# Tuning a minibinder against a calcineurin-like phosphoesterase

Our target was a calcineurin-like phosphoesterase superfamily domain protein from Betaproteobacteria: MNTDLVDSTTDDSLADPGRSCPLHYRYGAAALADTRADLTTDTLYVVGGLYGNRPALDALEHLFARERGDARLMFNGDFHWFDIDPARFGDVQRRVLAHDAIAGNVEAELADGSGDAGCGCSYPDDVPQALVDRSNLIHSQLSRTARHDPHWRGELAALDFWRAVRIGDARVGVVHGDADSLAGWSFDARALQDAAHRARHLEQFRRAQCDVFASSHTCLPALKRFDDQAIINNGAAGMPNFRDRLCGVISRIALTPSPHPVLYGTRVGALHVDALALDYDPAAWRTEFTTQWPDGTAAALNYRDRIDHGPGWTLEEAAA

We started from this 63-residue minibinder: MKFFFFFEQFFSDDFIKKFSKAFLEYLREKNGGNEKITLDDYTQEEFNEFFDKNAVDIKYSDD

This is the structural model for those sequences.
Amino acid sequence: MNTDLVDSTTDDSLADPGRSCPLHYRYGAAALADTRADLTTDTLYVVGGLYGNRPALDALEHLFARERGDARLMFNGDFHWFDIDPARFGDVQRRVLAHDAIAGNVEAELADGSGDAGCGCSYPDDVPQALVDRSNLIHSQLSRTARHDPHWRGELAALDFWRAVRIGDARVGVVHGDADSLAGWSFDARALQDAAHRARHLEQFRRAQCDVFASSHTCLPALKRFDDQAIINNGAAGMPNFRDRLCGVISRIALTPSPHPVLYGTRVGALHVDALALDYDPAAWRTEFTTQWPDGTAAALNYRDRIDHGPGWTLEEAAA
Amino acid sequence: MKFFFFFEQFFSDDFIKKFSKAFLEYLREKNGGNEKITLDDYTQEEFNEFFDKNAVDIKYSDD
């Protein structure tokens, strides 16, 4: 796939930072059908949106250590976001890259460094501009941190935009946004609940030759069942995902039942496709967050309410 | 209530409740106090402008 983030030369239209989708993000679902680079495992954890939450990373390492068989932990992008302190950034990246990882839009734009796409979030038009502007500011500070060590940006530049994983007779497409694009929104909970998107989802499965898509990016968890397929979006590993519960959410896709309590799940052939709570220390995280993002800063304005209280999302809505 | 579905990923129920109340009051005053105006009667532009000007004050207000 070439690097067709094309600078417009005809109308001097500027990139719309945080909303525009860089061209090179668009790999298309058919790219996933190439099985030559498939990973193989019995158990796969897909963990997007760690967002630099080190207490969540601590909890995740503990949770994953209880798997005893052939298991892989795959970070599904956006493992950086709030971690603007260089020591915290370095700690997160070293620990994440000890496992499998793909880039999210955050990592792709850190590696690129131009700033033209802002955070690369590709926010839909119905997101207020103030929220988009603050996300671009968060990423700008994070980009300054990433430049602290050129080795870090080089490591991020080497990350794939997707991975396919064979588990038994099934294939799992691990994608940050959706099956067509790094920061795509077709696996957002609203899109998954909207019958108008069903035909697109079925076409994505057909082109990708996948039985399950595991996604992140859109930051609220969801599970959508099709006859012989499923899409599972973990929401955020590093932020609360539910009303009145301060836990992350991670996806477990495996040949065996989960050794951990399951929030909701389904079966796809022999696979257990489950959402698990990631119970991190909320006081420890609040301390790390507020040290880096005091009141009035961009991240505090966009995220502190969710971090302290959880969003207005429920298990029933996620599993609908 | 699916008032602002995408909005939910950023904010708690308490914030959404406070914001929705203030926004509805704004819409009704803008329309001459018309009590038939509901949270189904706004444009995205009205929502975005109100949010941009008022969300910080609503978030940090003590009631």

The site ran from the target's Tyr123–Arg134 stretch, past Trp185, Arg190, Leu220 and Arg243, to the segment spanning Ala300 to Glu317. The binder met it mainly with its first helix, the following loop and its third helix. Every structure and binding outcome here was computed, and nothing was measured.

In each round, a script mutated the best design so far, which we call the parent. Mutations always refer to the binder.

## Round 1: S12W, D13L, Y60W

The binder's Ser12 hydrogen-bonded to the target's Asp305, and Asp13 formed a salt bridge with the target's Arg243. Tyr60, in helix 3, had no steady partner.

The three mutations rendered the binder far less sticky in the prediction. No reliable pose emerged, so we could only suspect that the loop coped poorly with greasy replacements beside charged target residues.

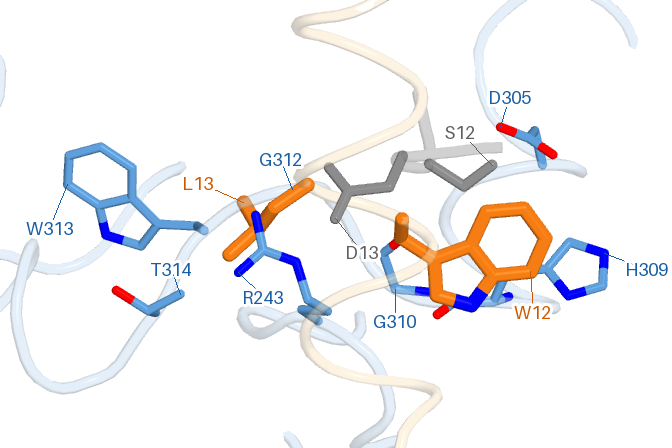
S12W and D13L near the target's Asp305 and Arg243, with the variant laid onto the parent's pose (old side chains gray, new ones orange, target residues blue). Only one of the repeated predictions is pictured each time, with dashes for its possible hydrogen bonds; only those that persist from model to model count as bonds in the text.

## Round 2: F11W, S12F, F15I

In the loop, Phe11 rested against the target's Leu131 and Asp305, while Ser12 hydrogen-bonded to Asp305. Phe15, in helix 2, only grazed that aspartate.

When these mutations were modeled, the complex was strongly destabilized, and its arrangement was again uncertain. Both rounds had put a large hydrophobic ring at position 12, a possible culprit that neither isolated.

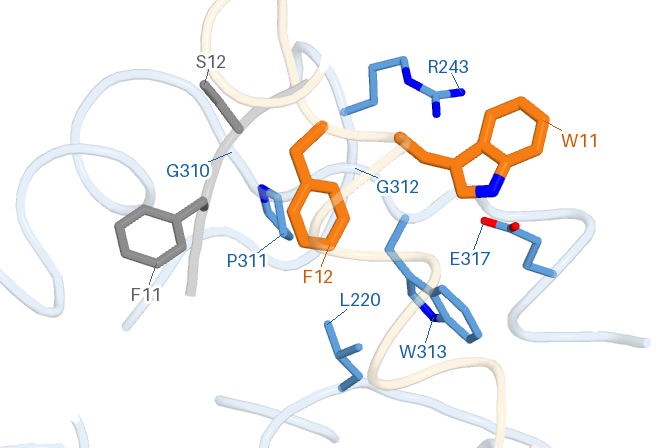
F11W and F12's replacement of serine (S12F), with the variant laid onto the parent's pose near the target's Arg243, Gly312 and Trp313.

## Round 3: E8R, F51N, K59A

Glu8, in helix 1, brushed the target's Pro311. In helix 3, Phe51 covered the target's Pro128, Ala130 and Leu131, and Lys59 lightly touched Ala300, Arg304 and Asp305.

The predicted consequence was preserved binding, so the parent stayed. Arg8 reached the target's Gly312 and Trp313 and paired with Glu317, but also approached the like-charged Arg243. Asn51 gave up Pro128 and Leu131 while hydrogen-bonding to Arg134, and Ala59 had no partner. Gains and losses may have canceled.

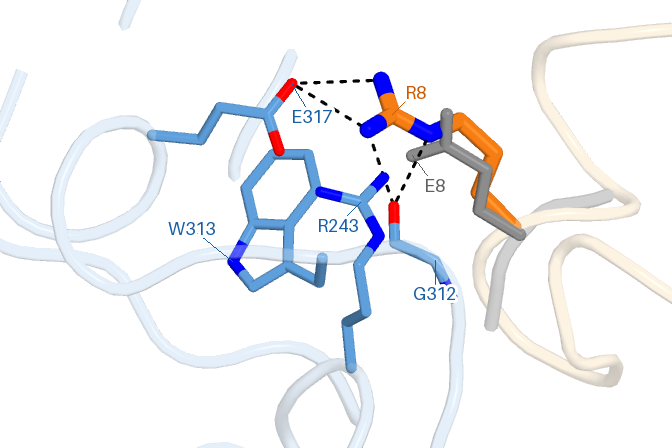
E8R among the target's Arg243, Gly312, Trp313 and Glu317.

## Round 4: F6L, F11R, D52E

Phe6, in helix 1, lay against the target's Pro124 and Trp185, and Phe11 against Leu131 and Asp305. Asp52, in helix 3, hydrogen-bonded to the backbone of the target's Ala130.

With these mutations introduced, the predicted complex was weaker and had no trustworthy pose. Removing two aromatic rings may have cost too much hydrophobic packing.

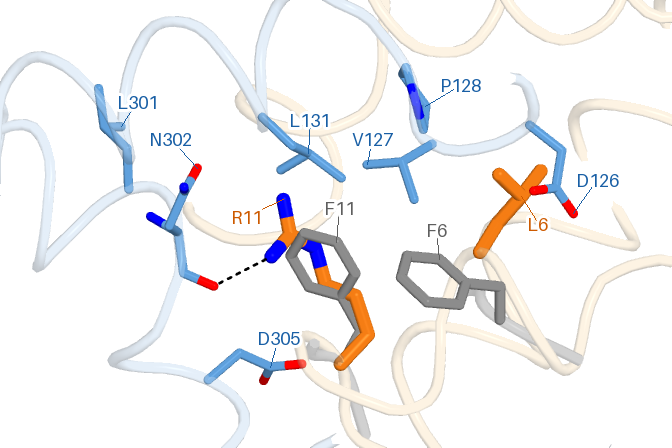
F11R and F6L near the target's Pro128, Leu131 and Asp305.

## Round 5: N48H

Asn48, in helix 3, leaned on the target's Pro128.

Predicted affinity improved, and this variant became the parent. His48 kept Pro128, added packing on the target's Asp126, and hydrogen-bonded to that residue's backbone. Histidine offers a flat ring with polar nitrogens, which probably suited a loop presenting both a proline and exposed backbone.

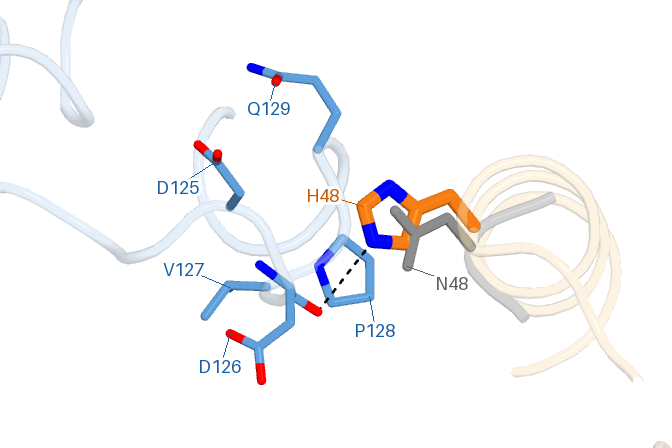
N48H beside the target's Asp126 and Pro128.

## Round 6: E8K, Q9M, E25K

Glu8 now touched the target's Trp313 and paired with Arg190, but sat near the like-charged Glu317. Gln9, also in helix 1, hydrogen-bonded through its backbone to the target's Arg306. Glu25, in helix 2, made no lasting contact.

Incorporating these mutations boosted predicted affinity, and all three were carried forward. Lys8 kept Trp313 and formed a salt bridge with Glu317, which the binder's Lys2 relinquished. Met9 kept the backbone bond and packed against the target's Trp185 and Leu220, while Lys25 stayed clear of the interface. Better charge matching and added hydrophobic contact were both plausible contributors.

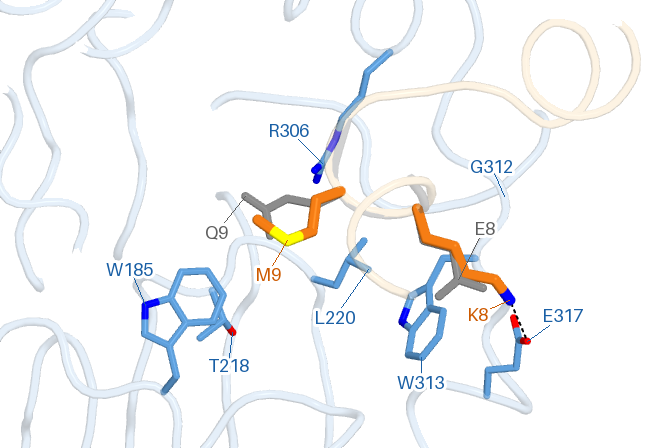
E8K and Q9M with the target's Trp185, Leu220, Trp313 and Glu317.

## Round 7: F4L, F7L, H48N

Phe4, just ahead of helix 1, touched the target's Asp126, while Phe7 had no steady partner. His48 held Asp126 and Pro128.

This set left the binder less sticky in the model. Neither leucine engaged the target, and Asn48 shifted to the target's Gln129 and Ala130. The binder's Gln44 and Asp52 also lost hydrogen bonds. That fitted a useful role for His48, though the leucines could have shared the blame.

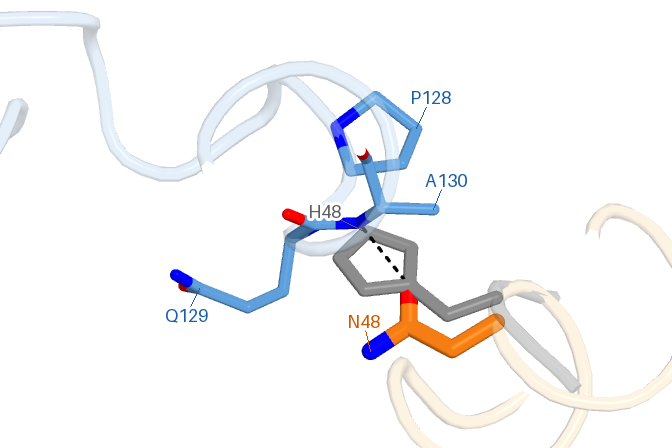
H48N near the target's Pro128, Gln129 and Ala130, with the old binder laid onto the new pose.

## Round 8: K8F, M9F, V56F

Lys8 contacted the target's Trp313 and Glu317, and Met9 its Trp185, Leu220 and Arg306. Val56, in helix 3, sat against the target's Leu301.

Modeling the three phenylalanines destabilized the complex. Phe9 and Phe56 merely kept their predecessors' partners, while Phe8 packed on Leu220, Gly312 and Trp313 but lost the salt bridge. Extra bulk apparently could not make up for what was removed.

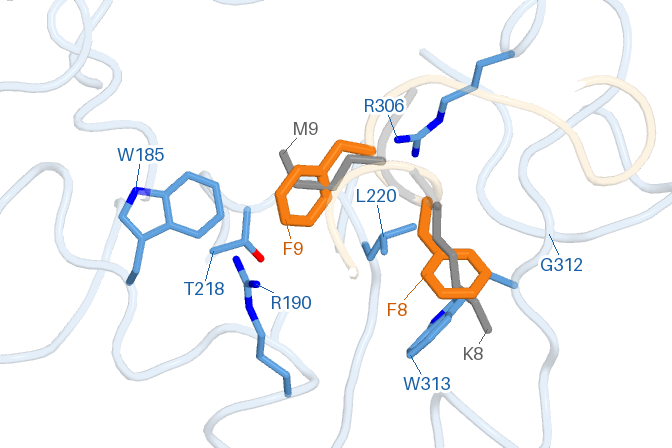
M9F and K8F with the target's Trp185, Leu220, Gly312 and Trp313.

## Round 9: F5D, F10N, F47I

In helix 1, Phe5 spanned the target's Ala189, Arg190, Leu220 and Trp313, and Phe10 nestled among Tyr123, Leu131, Asn302 and Tyr303. Phe47, in helix 3, skimmed the target's Pro128.

The computed consequence was weakened binding. Asp5 retained only Arg190, Asn10 traded its packing for a hydrogen bond to the Asn302 backbone, and Ile47 lost touch. Small polar side chains likely left these largely hydrophobic surfaces poorly covered.

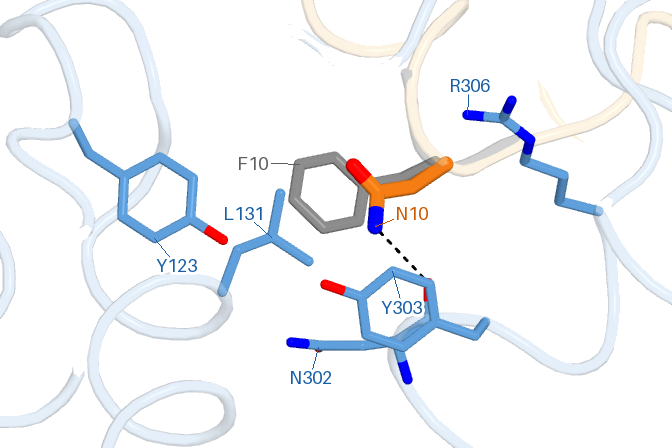
F10N among the target's Tyr123, Leu131, Asn302 and Tyr303.

## Round 10: D13E

Asp13, at the start of helix 2, formed a salt bridge with the target's Arg243.

With glutamate introduced, the predicted complex was essentially no different, and the parent was kept. The salt bridge survived, presumably because the flexible arginine could accommodate a longer partner.

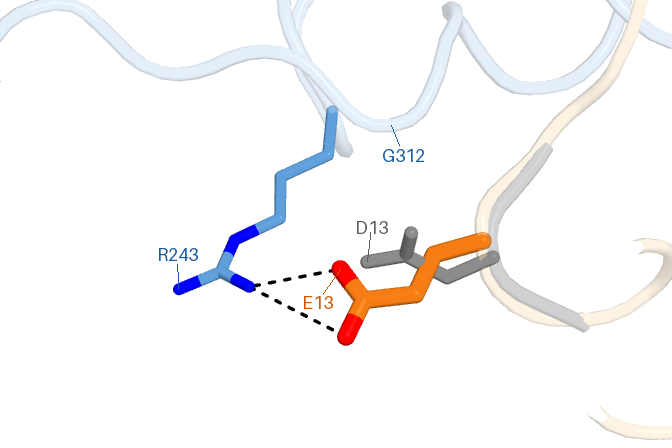
D13E beside the target's Arg243 and Gly312.

## Round 11: D13A

This mutation removed the charge that Asp13 offered to the target's Arg243.

Predicted affinity showed no real departure from the parent, which stayed. Ala13 simply rested against the arginine. The salt bridge therefore seemed dispensable, as exposed ion pairs often are when water competes for both charges.

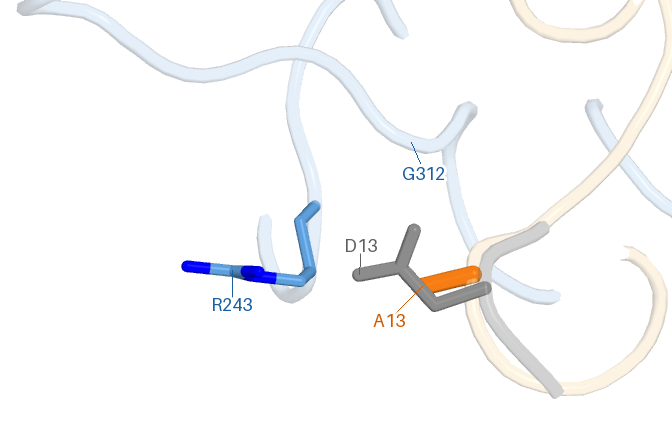
D13A beside the target's Arg243 and Gly312.

## Round 12: F51M

The binder's Phe51 packed against the target's Pro128 and Leu131.

Incorporating methionine reduced predicted affinity. Met51 touched the same residues, but the binder's Gln44 and His48 lost their hydrogen bonds to the target's Asp125 and Asp126 backbone. The ring may have helped to seat helix 3. Yet Asn51 had been tolerated in round 3, alongside other mutations and a different hydrogen bond, so a ring was not a universal requirement.

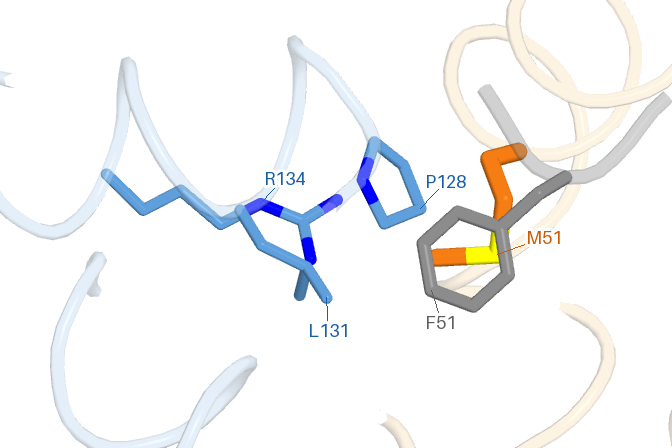
F51M with the target's Pro128, Leu131 and Arg134.

## Round 13: F10W, F11D, D52A

Phe10 sat among the target's Tyr123, Leu131, Asn302 and Tyr303, and Phe11 also touched Leu131. Asp52 packed on the target's Ala130 and bonded to its backbone.

These mutations made the modeled binder much less sticky. Trp10 kept the old partners and added Val127, but Ala52 lost the hydrogen bond. Asp11 gained a backbone bond to the target's Gly312, yet abandoned Leu131 and brought negative charge close to Asp305. That repulsion was a likely cost, though it was not tested alone.

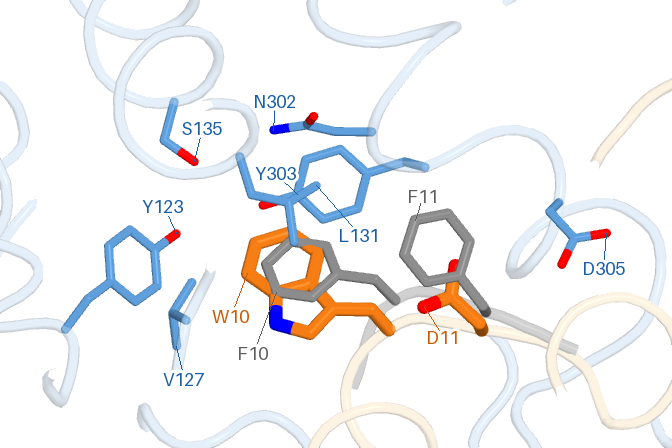
F10W and F11D with the target's Tyr123, Leu131, Tyr303 and Asp305.

## Round 14: F5L, S12H, K59L

Phe5 contacted the target's Ala189, Arg190, Leu220 and Trp313. Ser12 hydrogen-bonded to Asp305, and Lys59 to the Ala300 backbone.

When this trio was modeled, the complex was stabilized, giving us a new parent. Leu5 packed on the target's Asp188 and Leu220, and Leu59 on Asp305. His12 kept the backbone bond to Asp305, hydrogen-bonded to Asp244, and lay against His309 and Gly310. Its polar ring may have fitted where tryptophan and phenylalanine had not, but the gain belonged to the set.

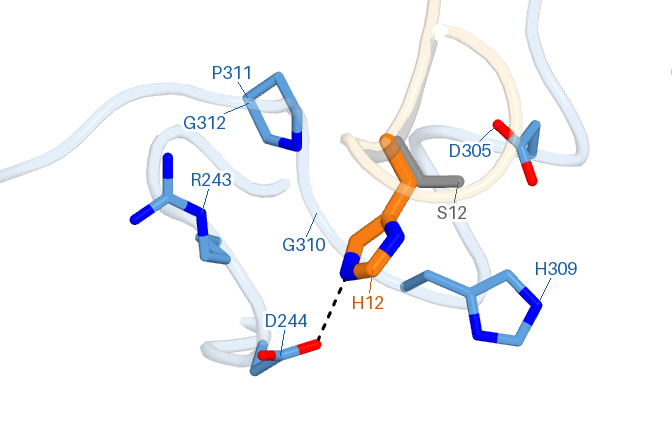
S12H with the target's Asp244, Asp305, His309 and Gly310.

## Round 15: K8L

In this parent, Lys8 lay along the target's Gly312 and Trp313 and hydrogen-bonded to the Gly312 backbone.

The expected consequence was weaker binding. Leu8 kept the packing and added the target's Leu220, but lost the hydrogen bond. As with Phe8 earlier, hydrophobic contact seemed a poor substitute for a long side chain with a positively charged tip.

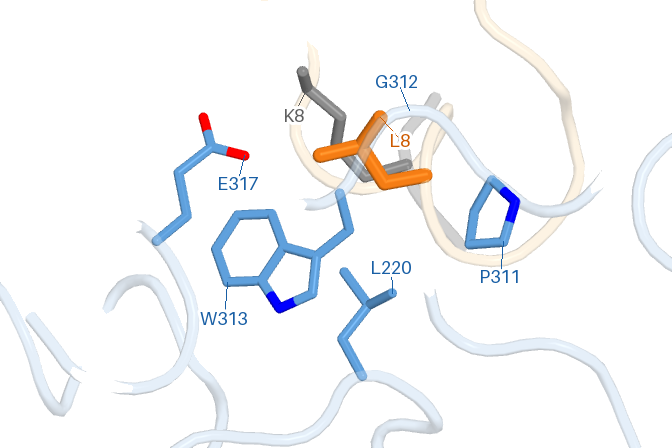
K8L with the target's Leu220, Gly312, Trp313 and Glu317.

## Round 16: F4R

The binder's Phe4 rested on the target's Asp126.

With arginine introduced, the predicted complex was about as tight as before, so the parent remained. Arg4 only brushed Asp126 and formed no salt bridge, suggesting that this position contributed little.

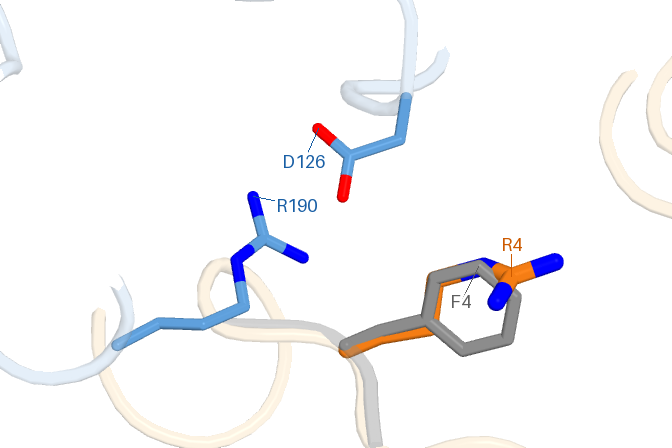
F4R near the target's Asp126 and Arg190.

## Round 17: F4R, H12S, L39N

Phe4 touched the target's Asp126, and His12 engaged Asp244, Asp305, His309 and Gly310. Leu39, in a binder loop, had no steady partner.

Computed affinity stayed level with the parent, which was retained. Arg4 and Asn39 made no lasting contact, and Ser12 bonded to Asp305 alone. His12's extra contacts thus appeared unnecessary, and positions 5 and 59 may have mattered more in round 14.

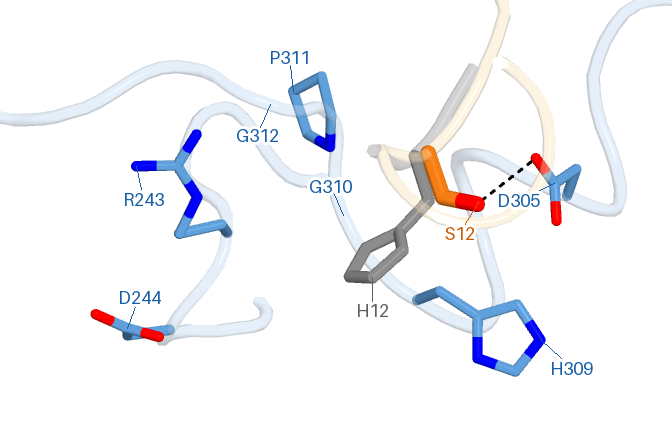
H12S with the target's Asp244, Asp305, His309 and Gly310.

## What the predictions favored

The best design came from round 14 and carried F5L, E8K, Q9M, S12H, E25K, N48H and K59L. It had a confidently modeled interface and was predicted to bind far better than the start.

Its sequence was: MKFFLFFKMFFHDDFIKKFSKAFLKYLREKNGGNEKITLDDYTQEEFHEFFDKNAVDILYSDD

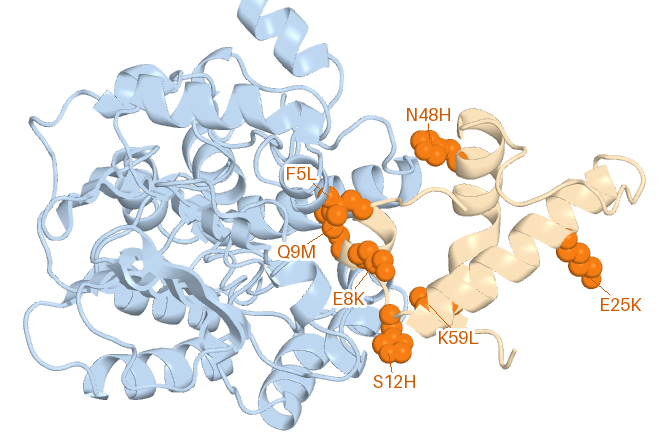
The final complex, with the target in pale blue, the binder in pale orange and the side chains that differ from the start as orange spheres.

The predictions favored a hydrophobic center, with the binder's Phe6, Phe10, Phe11 and Phe51 gathered around the target's Leu131, and Leu5 and Met9 against Leu220. At the edge, Val56 met the target's Leu301 and Leu59 met Asp305. Most of these preferences came from grouped mutations, so individual contributions remained uncertain.

The clearest evidence favored histidine over asparagine at binder position 48, beside the target's Asp126 and Pro128, lysine over leucine at 8, beside Gly312 and Trp313, and phenylalanine over methionine at 51. Position 12 accepted serine or histidine, both polar, while positions 4 and 13 were forgiving.

The models argued against large hydrophobic rings at 12, charge at 11, small polar residues at 5 and 10, and purely hydrophobic side chains at 8. They favored covering the target's hydrophobic patches while preserving hydrogen bonds to its exposed backbone.